Client: A proline sits in a loop beside a helix rich in tyrosines and charged residues. That is the site on my target, a DUF1819 family protein from Planctomycetia.

The target sequence is: MMKCTLEIEPSRSYWHLCASAGGSVSKEKAFEESVFGSKTFLRVERLIADMRHRYDAYPFALEVLGKWRPMELSDRALICHWHTQLADPIYRKFTGDYLVERYYGPAGNVDNDMTSRWIELTVPDRWQIPTRNKIASKMLTSALSAGIIASNRNPRPIHFPRVSDLALCYLMYLLREIQYEGTAISNPYLTSVGLDQDEAVRRIRGIRELGFSKQGDLLQFDWQHDSMMEWARSAGILSEVDNETNNVQRAAT

My starting minibinder is: DEIRRKLDLLFLESFDGSDDEQFDRIYFFFRKNPKKSRLFRRVLRVFHRARQAIARTSSPARQRRLIRRAERRVDRLYRRFRRENQ

In silico complex, binder last:
Amino acid sequence: MMKCTLEIEPSRSYWHLCASAGGSVSKEKAFEESVFGSKTFLRVERLIADMRHRYDAYPFALEVLGKWRPMELSDRALICHWHTQLADPIYRKFTGDYLVERYYGPAGNVDNDMTSRWIELTVPDRWQIPTRNKIASKMLTSALSAGIIASNRNPRPIHFPRVSDLALCYLMYLLREIQYEGTAISNPYLTSVGLDQDEAVRRIRGIRELGFSKQGDLLQFDWQHDSMMEWARSAGILSEVDNETNNVQRAAT
Amino acid sequence: DEIRRKLDLLFLESFDGSDDEQFDRIYFFFRKNPKKSRLFRRVLRVFHRARQAIARTSSPARQRRLIRRAERRVDRLYRRFRRENQ
């Protein structure tokens, strides 16, 4: 269950902390070091629970995310959205299935009551009404932050964000390393952001690092990089400190 | 049979006025298995494209033609679904 929303800035802070720590980070350390700023311990505890759930299973991705600088805000929002989908099956189904069908439906919008009703019908008798309404609000706020919803006022129009080639390539290299719902060209991570199978194929073909080909129903990837880190290095997105300058400074100390 | 009836209701929702609770009931009906879900998605896209094309014209004759085209496409999708699940 989501305890927070996407938390775009706290997620960035978590990525940097994990990269410097070489692994997962405790709530006590995050609080002591003010990783999320001037938050109460209870707030830090909720943030850490969600951050660990969204990112700790993907240490190869955390290493890249912690060094990715600069990162466009829209790319960051999408990455947070995708990791939230990976961690939370309800959010994944809401954004990757229900919102997509609402978009193609006659109204093309969603509201808090529809979302709360959808939760109850999807997972019957799991939560009392106040809790269900909070989950609905968090999912809608998260979808807004991802660019999937265009307004914070009901009824909320459903739109699809622009997905950069960098963000898409990150997703494809992430999915290569894990088991996930769907196929490489038809999954909730792509459909939730407007990349239906035809558009996904068109976009994926345009990314040389993927080496994509499709022969009838046979999908093939000639991945140009052995790891996400190698891809990230080649893409020029990693923040690098001058190694000669760093080596001289470290030797002097 | 029941699938055909639900598709007819979806057609009415798409072109003759929508009710959010009725749309959701149809949505959940088709979620009972993956093949029904795929059929629902394909039909929704047909109706969505038709509504977009209808919005670009003020000609009643053109609008009626667009709706008939959408119906024929849905009939083909339904027949394919039947063959693949028989």

How do they meet?

Consultant: That proline is the target's Pro106, touched by binder residues Ser18, Phe23 and Arg51. The binder's second helix also meets the target's Asp97, Tyr98, Arg102, Arg117 and Trp118, while its third lies along Glu101 and Tyr104. All structures and binding effects here are computed, and would need experiments to confirm them.

Client: What happens if the binder's phenylalanine 23 and arginine 51 both change to tyrosine?

Consultant: Predicted binding is far weaker. Phe23 rests against the target's Arg102, Gly105 and Pro106, while Arg51 hydrogen-bonds to the backbone of Tyr104 and Gly105. The variant cannot be placed reliably. An added hydroxyl may crowd position 23, or the backbone bonds may be lost, but this round cannot separate the two replacements.

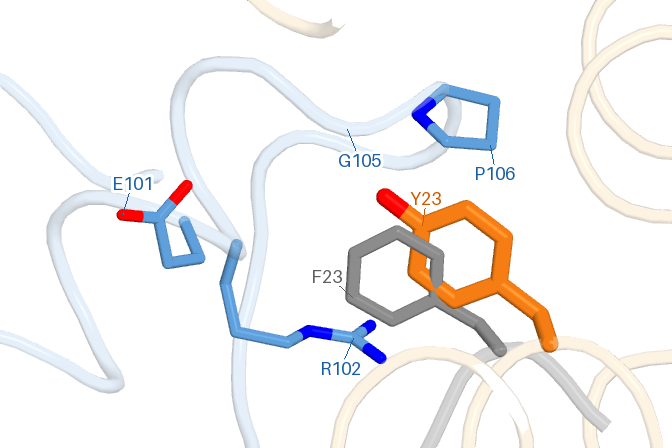
Phenylalanine 23 to tyrosine, overlaid on the earlier pose, with the old side chain gray, the new one orange, and target residues Glu101, Arg102, Gly105 and Pro106 blue. The close-ups each come from a single predicted structure, whose polar contacts are dashed; the text goes by what most predictions agree on, which may be fewer bonds.

Client: And tyrosine 27 to glutamate?

Consultant: This also makes predicted binding far weaker. Tyr27, in the second helix, hydrogen-bonds to the target's Asp97 and Trp118 and lies against Tyr98 and Glu101. No dependable pose emerges with glutamate, which plausibly suffers from losing the ring and bringing negative charge near two acids.

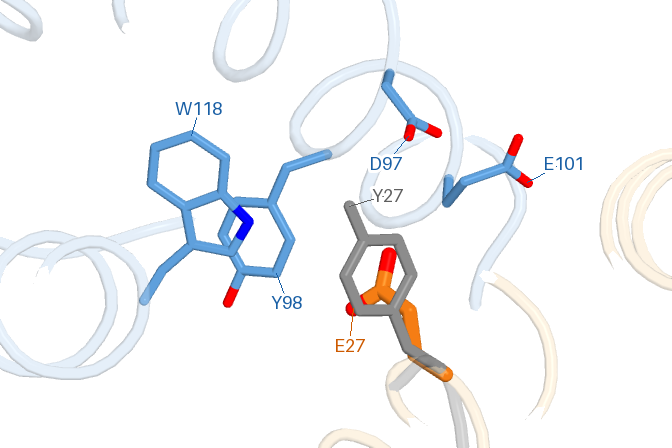
Tyrosine 27 to glutamate, overlaid on the earlier pose beside target residues Asp97, Tyr98, Glu101 and Trp118.

Client: What about lysine 32 to arginine?

Consultant: Predicted binding is about the same. Neither side chain keeps contact with the target from this spot on the second helix. The starting design remains the running best.

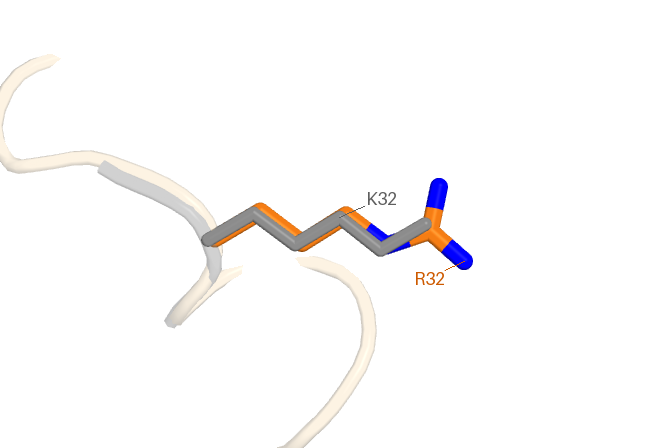
Lysine 32 to arginine, with no target residue close enough to draw.

Client: How does serine 18 to proline fare?

Consultant: Predicted binding is stronger, and Pro18 enters the running best. Serine in this binder loop touches the target's Pro106; proline keeps that contact and, in this round, reaches Ala107 too. Its ring offers nonpolar surface and restricts the backbone, either of which could help.

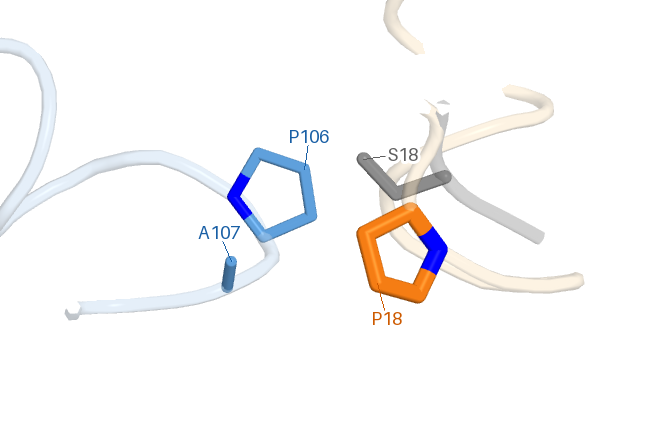
Serine 18 to proline beside target residues Pro106 and Ala107.

Client: Suppose we change aspartate 20 to glutamate.

Consultant: That gives weaker predicted binding. Asp20, in the second helix, forms a salt bridge with the target's Arg102 and touches Met114. Glutamate keeps the Met114 contact, but here loses the bridge and approaches the target's negatively charged Asp111. The charge is the same, so the extra length seems a poorer fit.

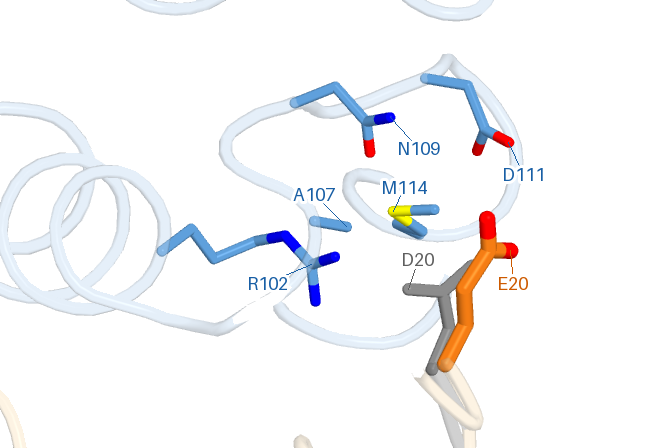
Aspartate 20 to glutamate among target residues including Arg102, Asp111 and Met114.

Client: What does glutamate 13 to isoleucine do?

Consultant: It makes predicted binding stronger, and is carried forward with Pro18. From the first helix, glutamate only grazes the target's Pro106, whereas isoleucine settles against it. A branched hydrocarbon is probably a better partner than a carboxylate for that nonpolar ring.

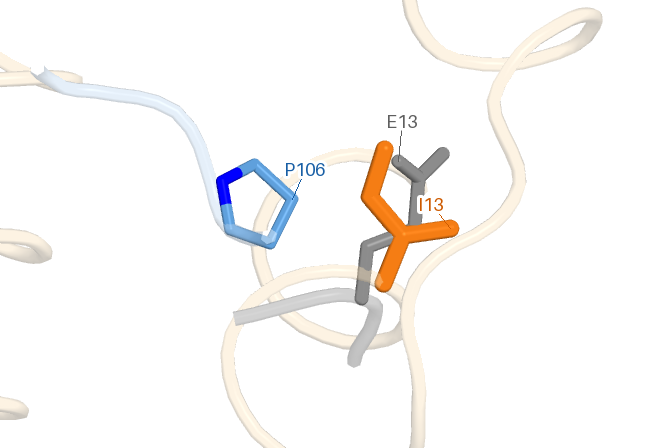
Glutamate 13 to isoleucine beside the target's Pro106.

Client: And glutamate 21 to arginine?

Consultant: Predicted binding hardly moves, so glutamate stays. This second-helix residue bridges to the target's Arg117 in the starting design, but only brushes it in the running best. Arginine puts a like charge nearby at no evident cost, perhaps because long, flexible side chains can adjust.

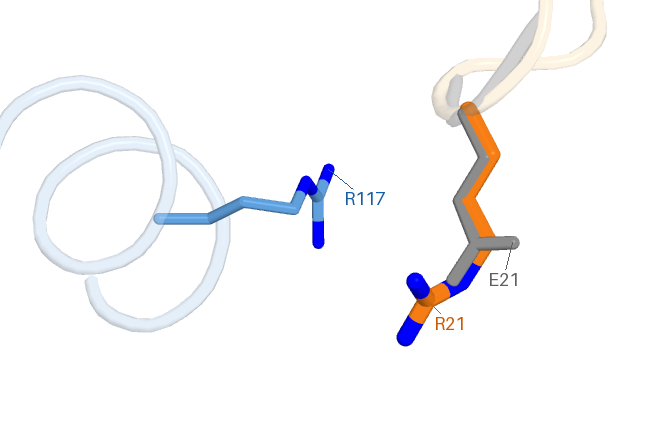
Glutamate 21 to arginine near the target's Arg117.

Client: What about isoleucine 13 to tryptophan together with arginine 51 to phenylalanine?

Consultant: The pair leaves predicted binding far weaker. Tryptophan scarcely reaches the target's Pro106, and phenylalanine loses both Arg51's backbone hydrogen bonds and its Pro106 contact. Elsewhere, some contacts form and another breaks. Both rounds with an aromatic residue at 51 fare badly, suggesting that arginine's hydrogen-bond donors matter, though neither isolates that replacement.

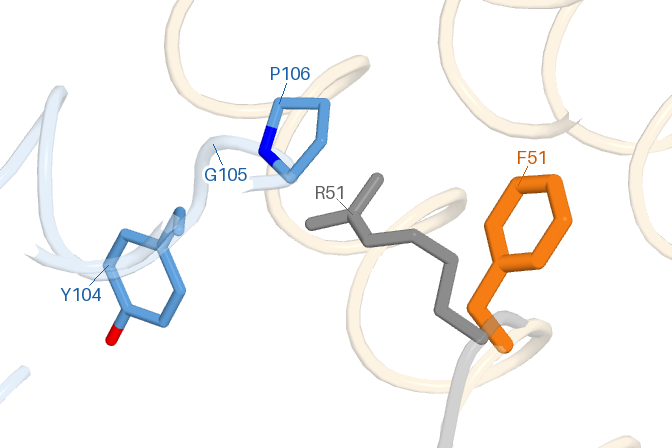
Arginine 51 to phenylalanine beside target residues Tyr104, Gly105 and Pro106.

Client: How about glutamate 21 to alanine?

Consultant: Predicted binding is essentially unchanged, and alanine is not kept. The marginal contact with the target's Arg117 disappears, while the binder's Tyr27 regains its hydrogen bond to Trp118. Glu21 appears to contribute little.

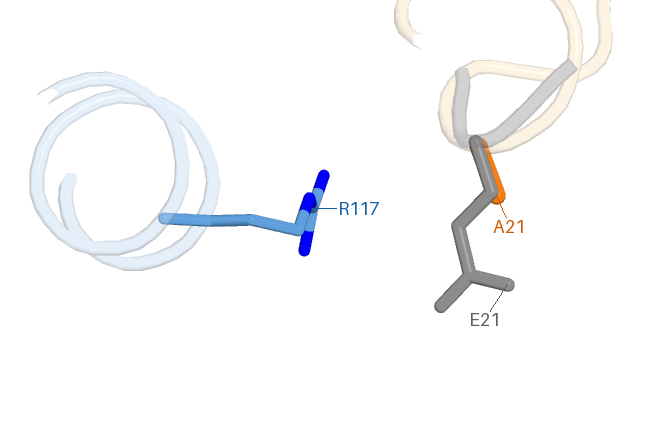
Glutamate 21 to alanine near the target's Arg117.

Client: What comes of phenylalanine 28 to tyrosine?

Consultant: Weaker predicted binding. Phe28, in the second helix, nestles against the target's Trp118 and Leu121, and tyrosine retains only Leu121. A hydroxyl is costly to bury without a partner, so it may shift the ring away from the tryptophan.

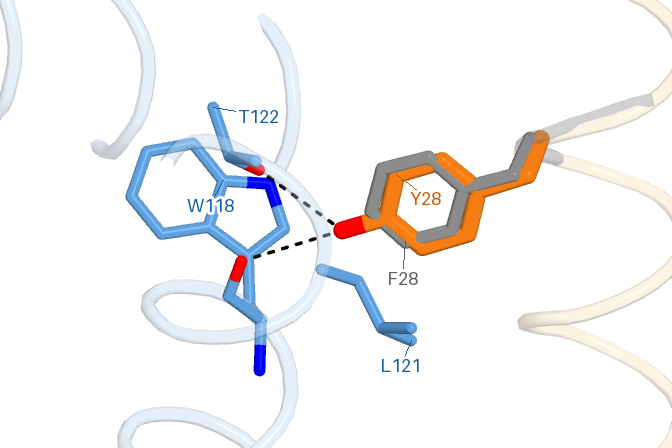
Phenylalanine 28 to tyrosine beside target residues Trp118, Leu121 and Thr122.

Client: And arginine 79 to glutamate?

Consultant: Predicted binding stays about level. Despite the charge reversal, neither residue engages the target steadily from the fourth helix. The running best still carries just Ile13 and Pro18 as changes.

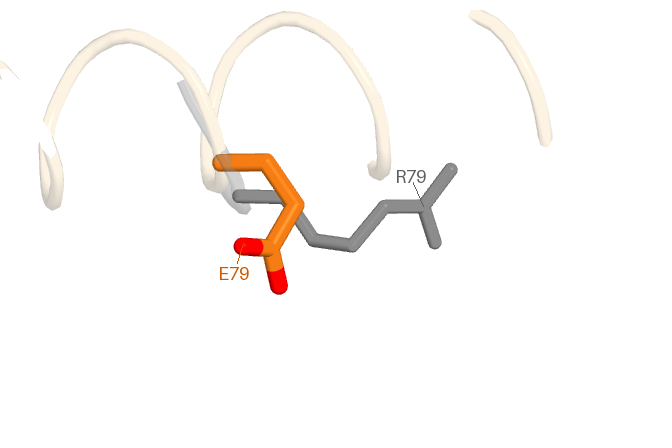
Arginine 79 to glutamate, with no target residue near enough to show.

Client: What if aspartate 24 goes to asparagine and arginine 45 to tyrosine?

Consultant: Then predicted binding is weaker. In the second helix, asparagine preserves Asp24's hydrogen bond to the target's Tyr98, but loses the packing there and the salt bridges to Arg102 and Arg117. In the third, tyrosine still touches the target's Tyr104 but gives up the bridge Arg45 makes to Glu101 in the running best. Lost charge pairing is a likely cause, despite new bridges from the binder's Glu21 and Arg41, but either replacement could be responsible.

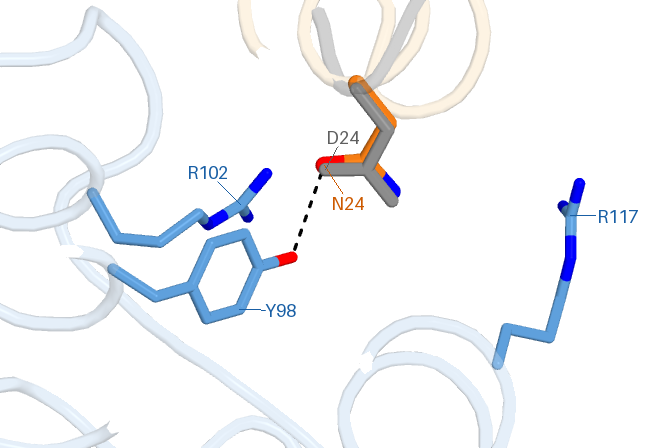
Aspartate 24 to asparagine beside target residues Tyr98, Arg102 and Arg117.

Client: How do aspartate 16 to asparagine and asparagine 33 to threonine fare together?

Consultant: Predicted binding is stronger, so both join the running best. These loop positions have no lasting contact with the target before or after. The contacts therefore do not explain the gain, and neither replacement can take the credit alone.

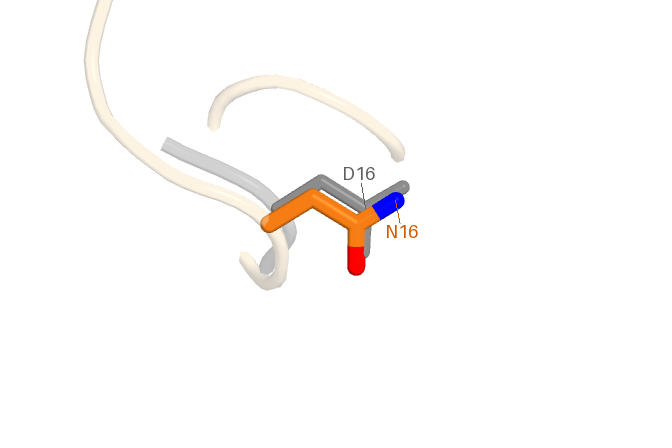
Aspartate 16 to asparagine, with no target residue within drawing distance.

Client: What about serine 37 to alanine?

Consultant: There is no appreciable change in predicted binding, and serine stays. Serine makes no consistent contact from the third helix, while alanine just skims the target's Glu101. The binder's Tyr27 and Arg31 pick up contacts with Trp118 and Asp97 respectively, without evident benefit.

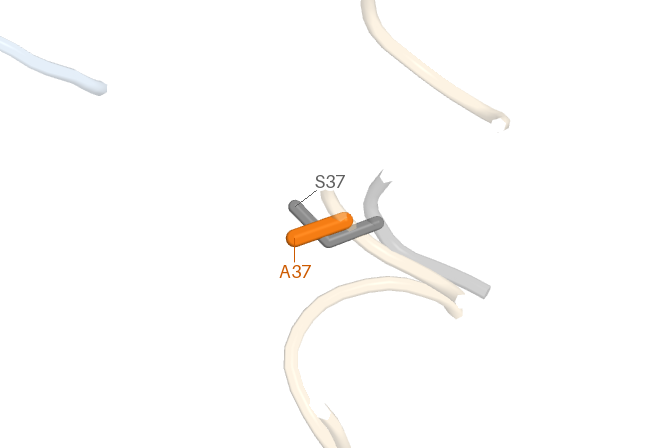
Serine 37 to alanine, with no target residue close enough to appear.

Client: And isoleucine 13 to methionine with aspartate 20 to glutamate?

Consultant: Predicted binding comes out weaker. Methionine makes only glancing contact with the target's Pro106, where isoleucine sits against it. Glu20 this time keeps both the Arg102 bridge and the Met114 contact, so a broken bridge cannot explain both rounds containing it. Looser packing at 13 may contribute, but glutamate is already unfavorable on its own.

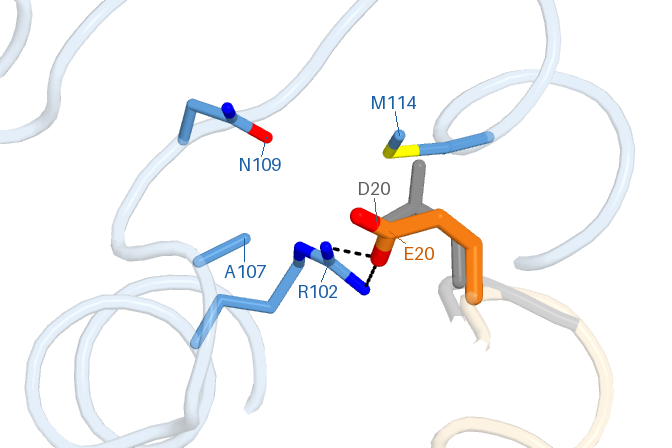
Aspartate 20 to glutamate among target residues Arg102, Ala107, Asn109 and Met114.

Client: What about combining glutamate 21 to arginine with arginine 79 to glutamate?

Consultant: Predicted binding is much the same, as with each alone. Arg21 lies against the target's Arg117, which glutamate only brushes, so added contact may offset the like charges. Position 79 still has no stable partner on the target. Neither replacement is kept.

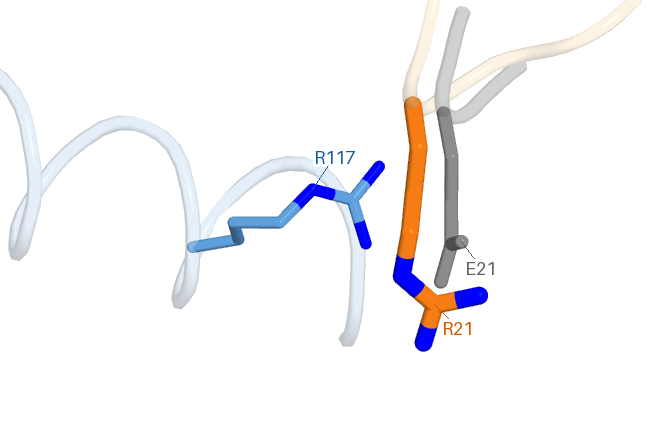
Glutamate 21 to arginine alongside the target's Arg117.

Client: Which design is best overall?

Consultant: The one carrying glutamate 13 to isoleucine, aspartate 16 to asparagine, serine 18 to proline and asparagine 33 to threonine. Its predicted binding is far stronger than the starting design's, and its interface is modelled with confidence.

Its sequence is: DEIRRKLDLLFLISFNGPDDEQFDRIYFFFRKTPKKSRLFRRVLRVFHRARQAIARTSSPARQRRLIRRAERRVDRLYRRFRRENQ

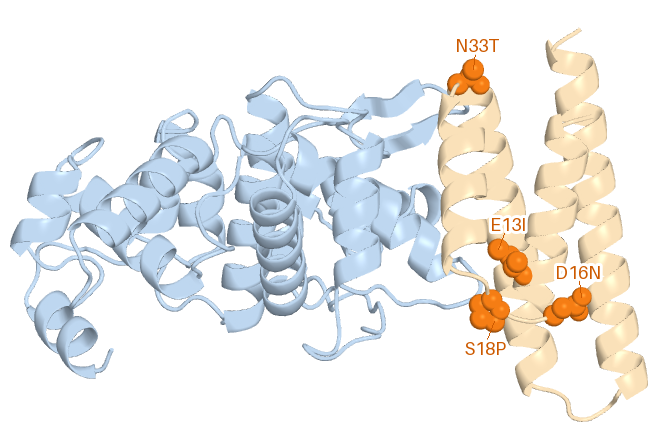
The whole final complex, with the target pale blue, the binder pale orange, and side chains that differ from the start as orange spheres.

Client: So what does this target want from a binder?

Consultant: The predictions favor nonpolar packing around the target's Pro106, supplied by Ile13, Pro18 and Phe23, with Arg51 donating hydrogen bonds to the neighboring backbone. Along the binder's second helix, they favor short acidic side chains at 20 and 24 facing the target's arginines, tyrosine at 27 bonding to Asp97, and phenylalanine at 28 against Trp118 and Leu121.

The binder's Arg31 pairs with the target's Asp97 and Glu101, while Phe40, Arg41, Leu44, Arg45 and His48 cover the stretch from Glu101 to Gly105, though none is varied alone. Asn16 and Thr33 are favored as a pair for unclear reasons, and positions 21, 32, 37 and 79 tolerate the replacements tried.

The predictions argue against glutamate at 20 or 27 and tyrosine at 28. On the less direct evidence of paired replacements, they also discourage aromatics at 51, tyrosine at 23, tryptophan or methionine at 13, and removing the charges at 24 and 45 together.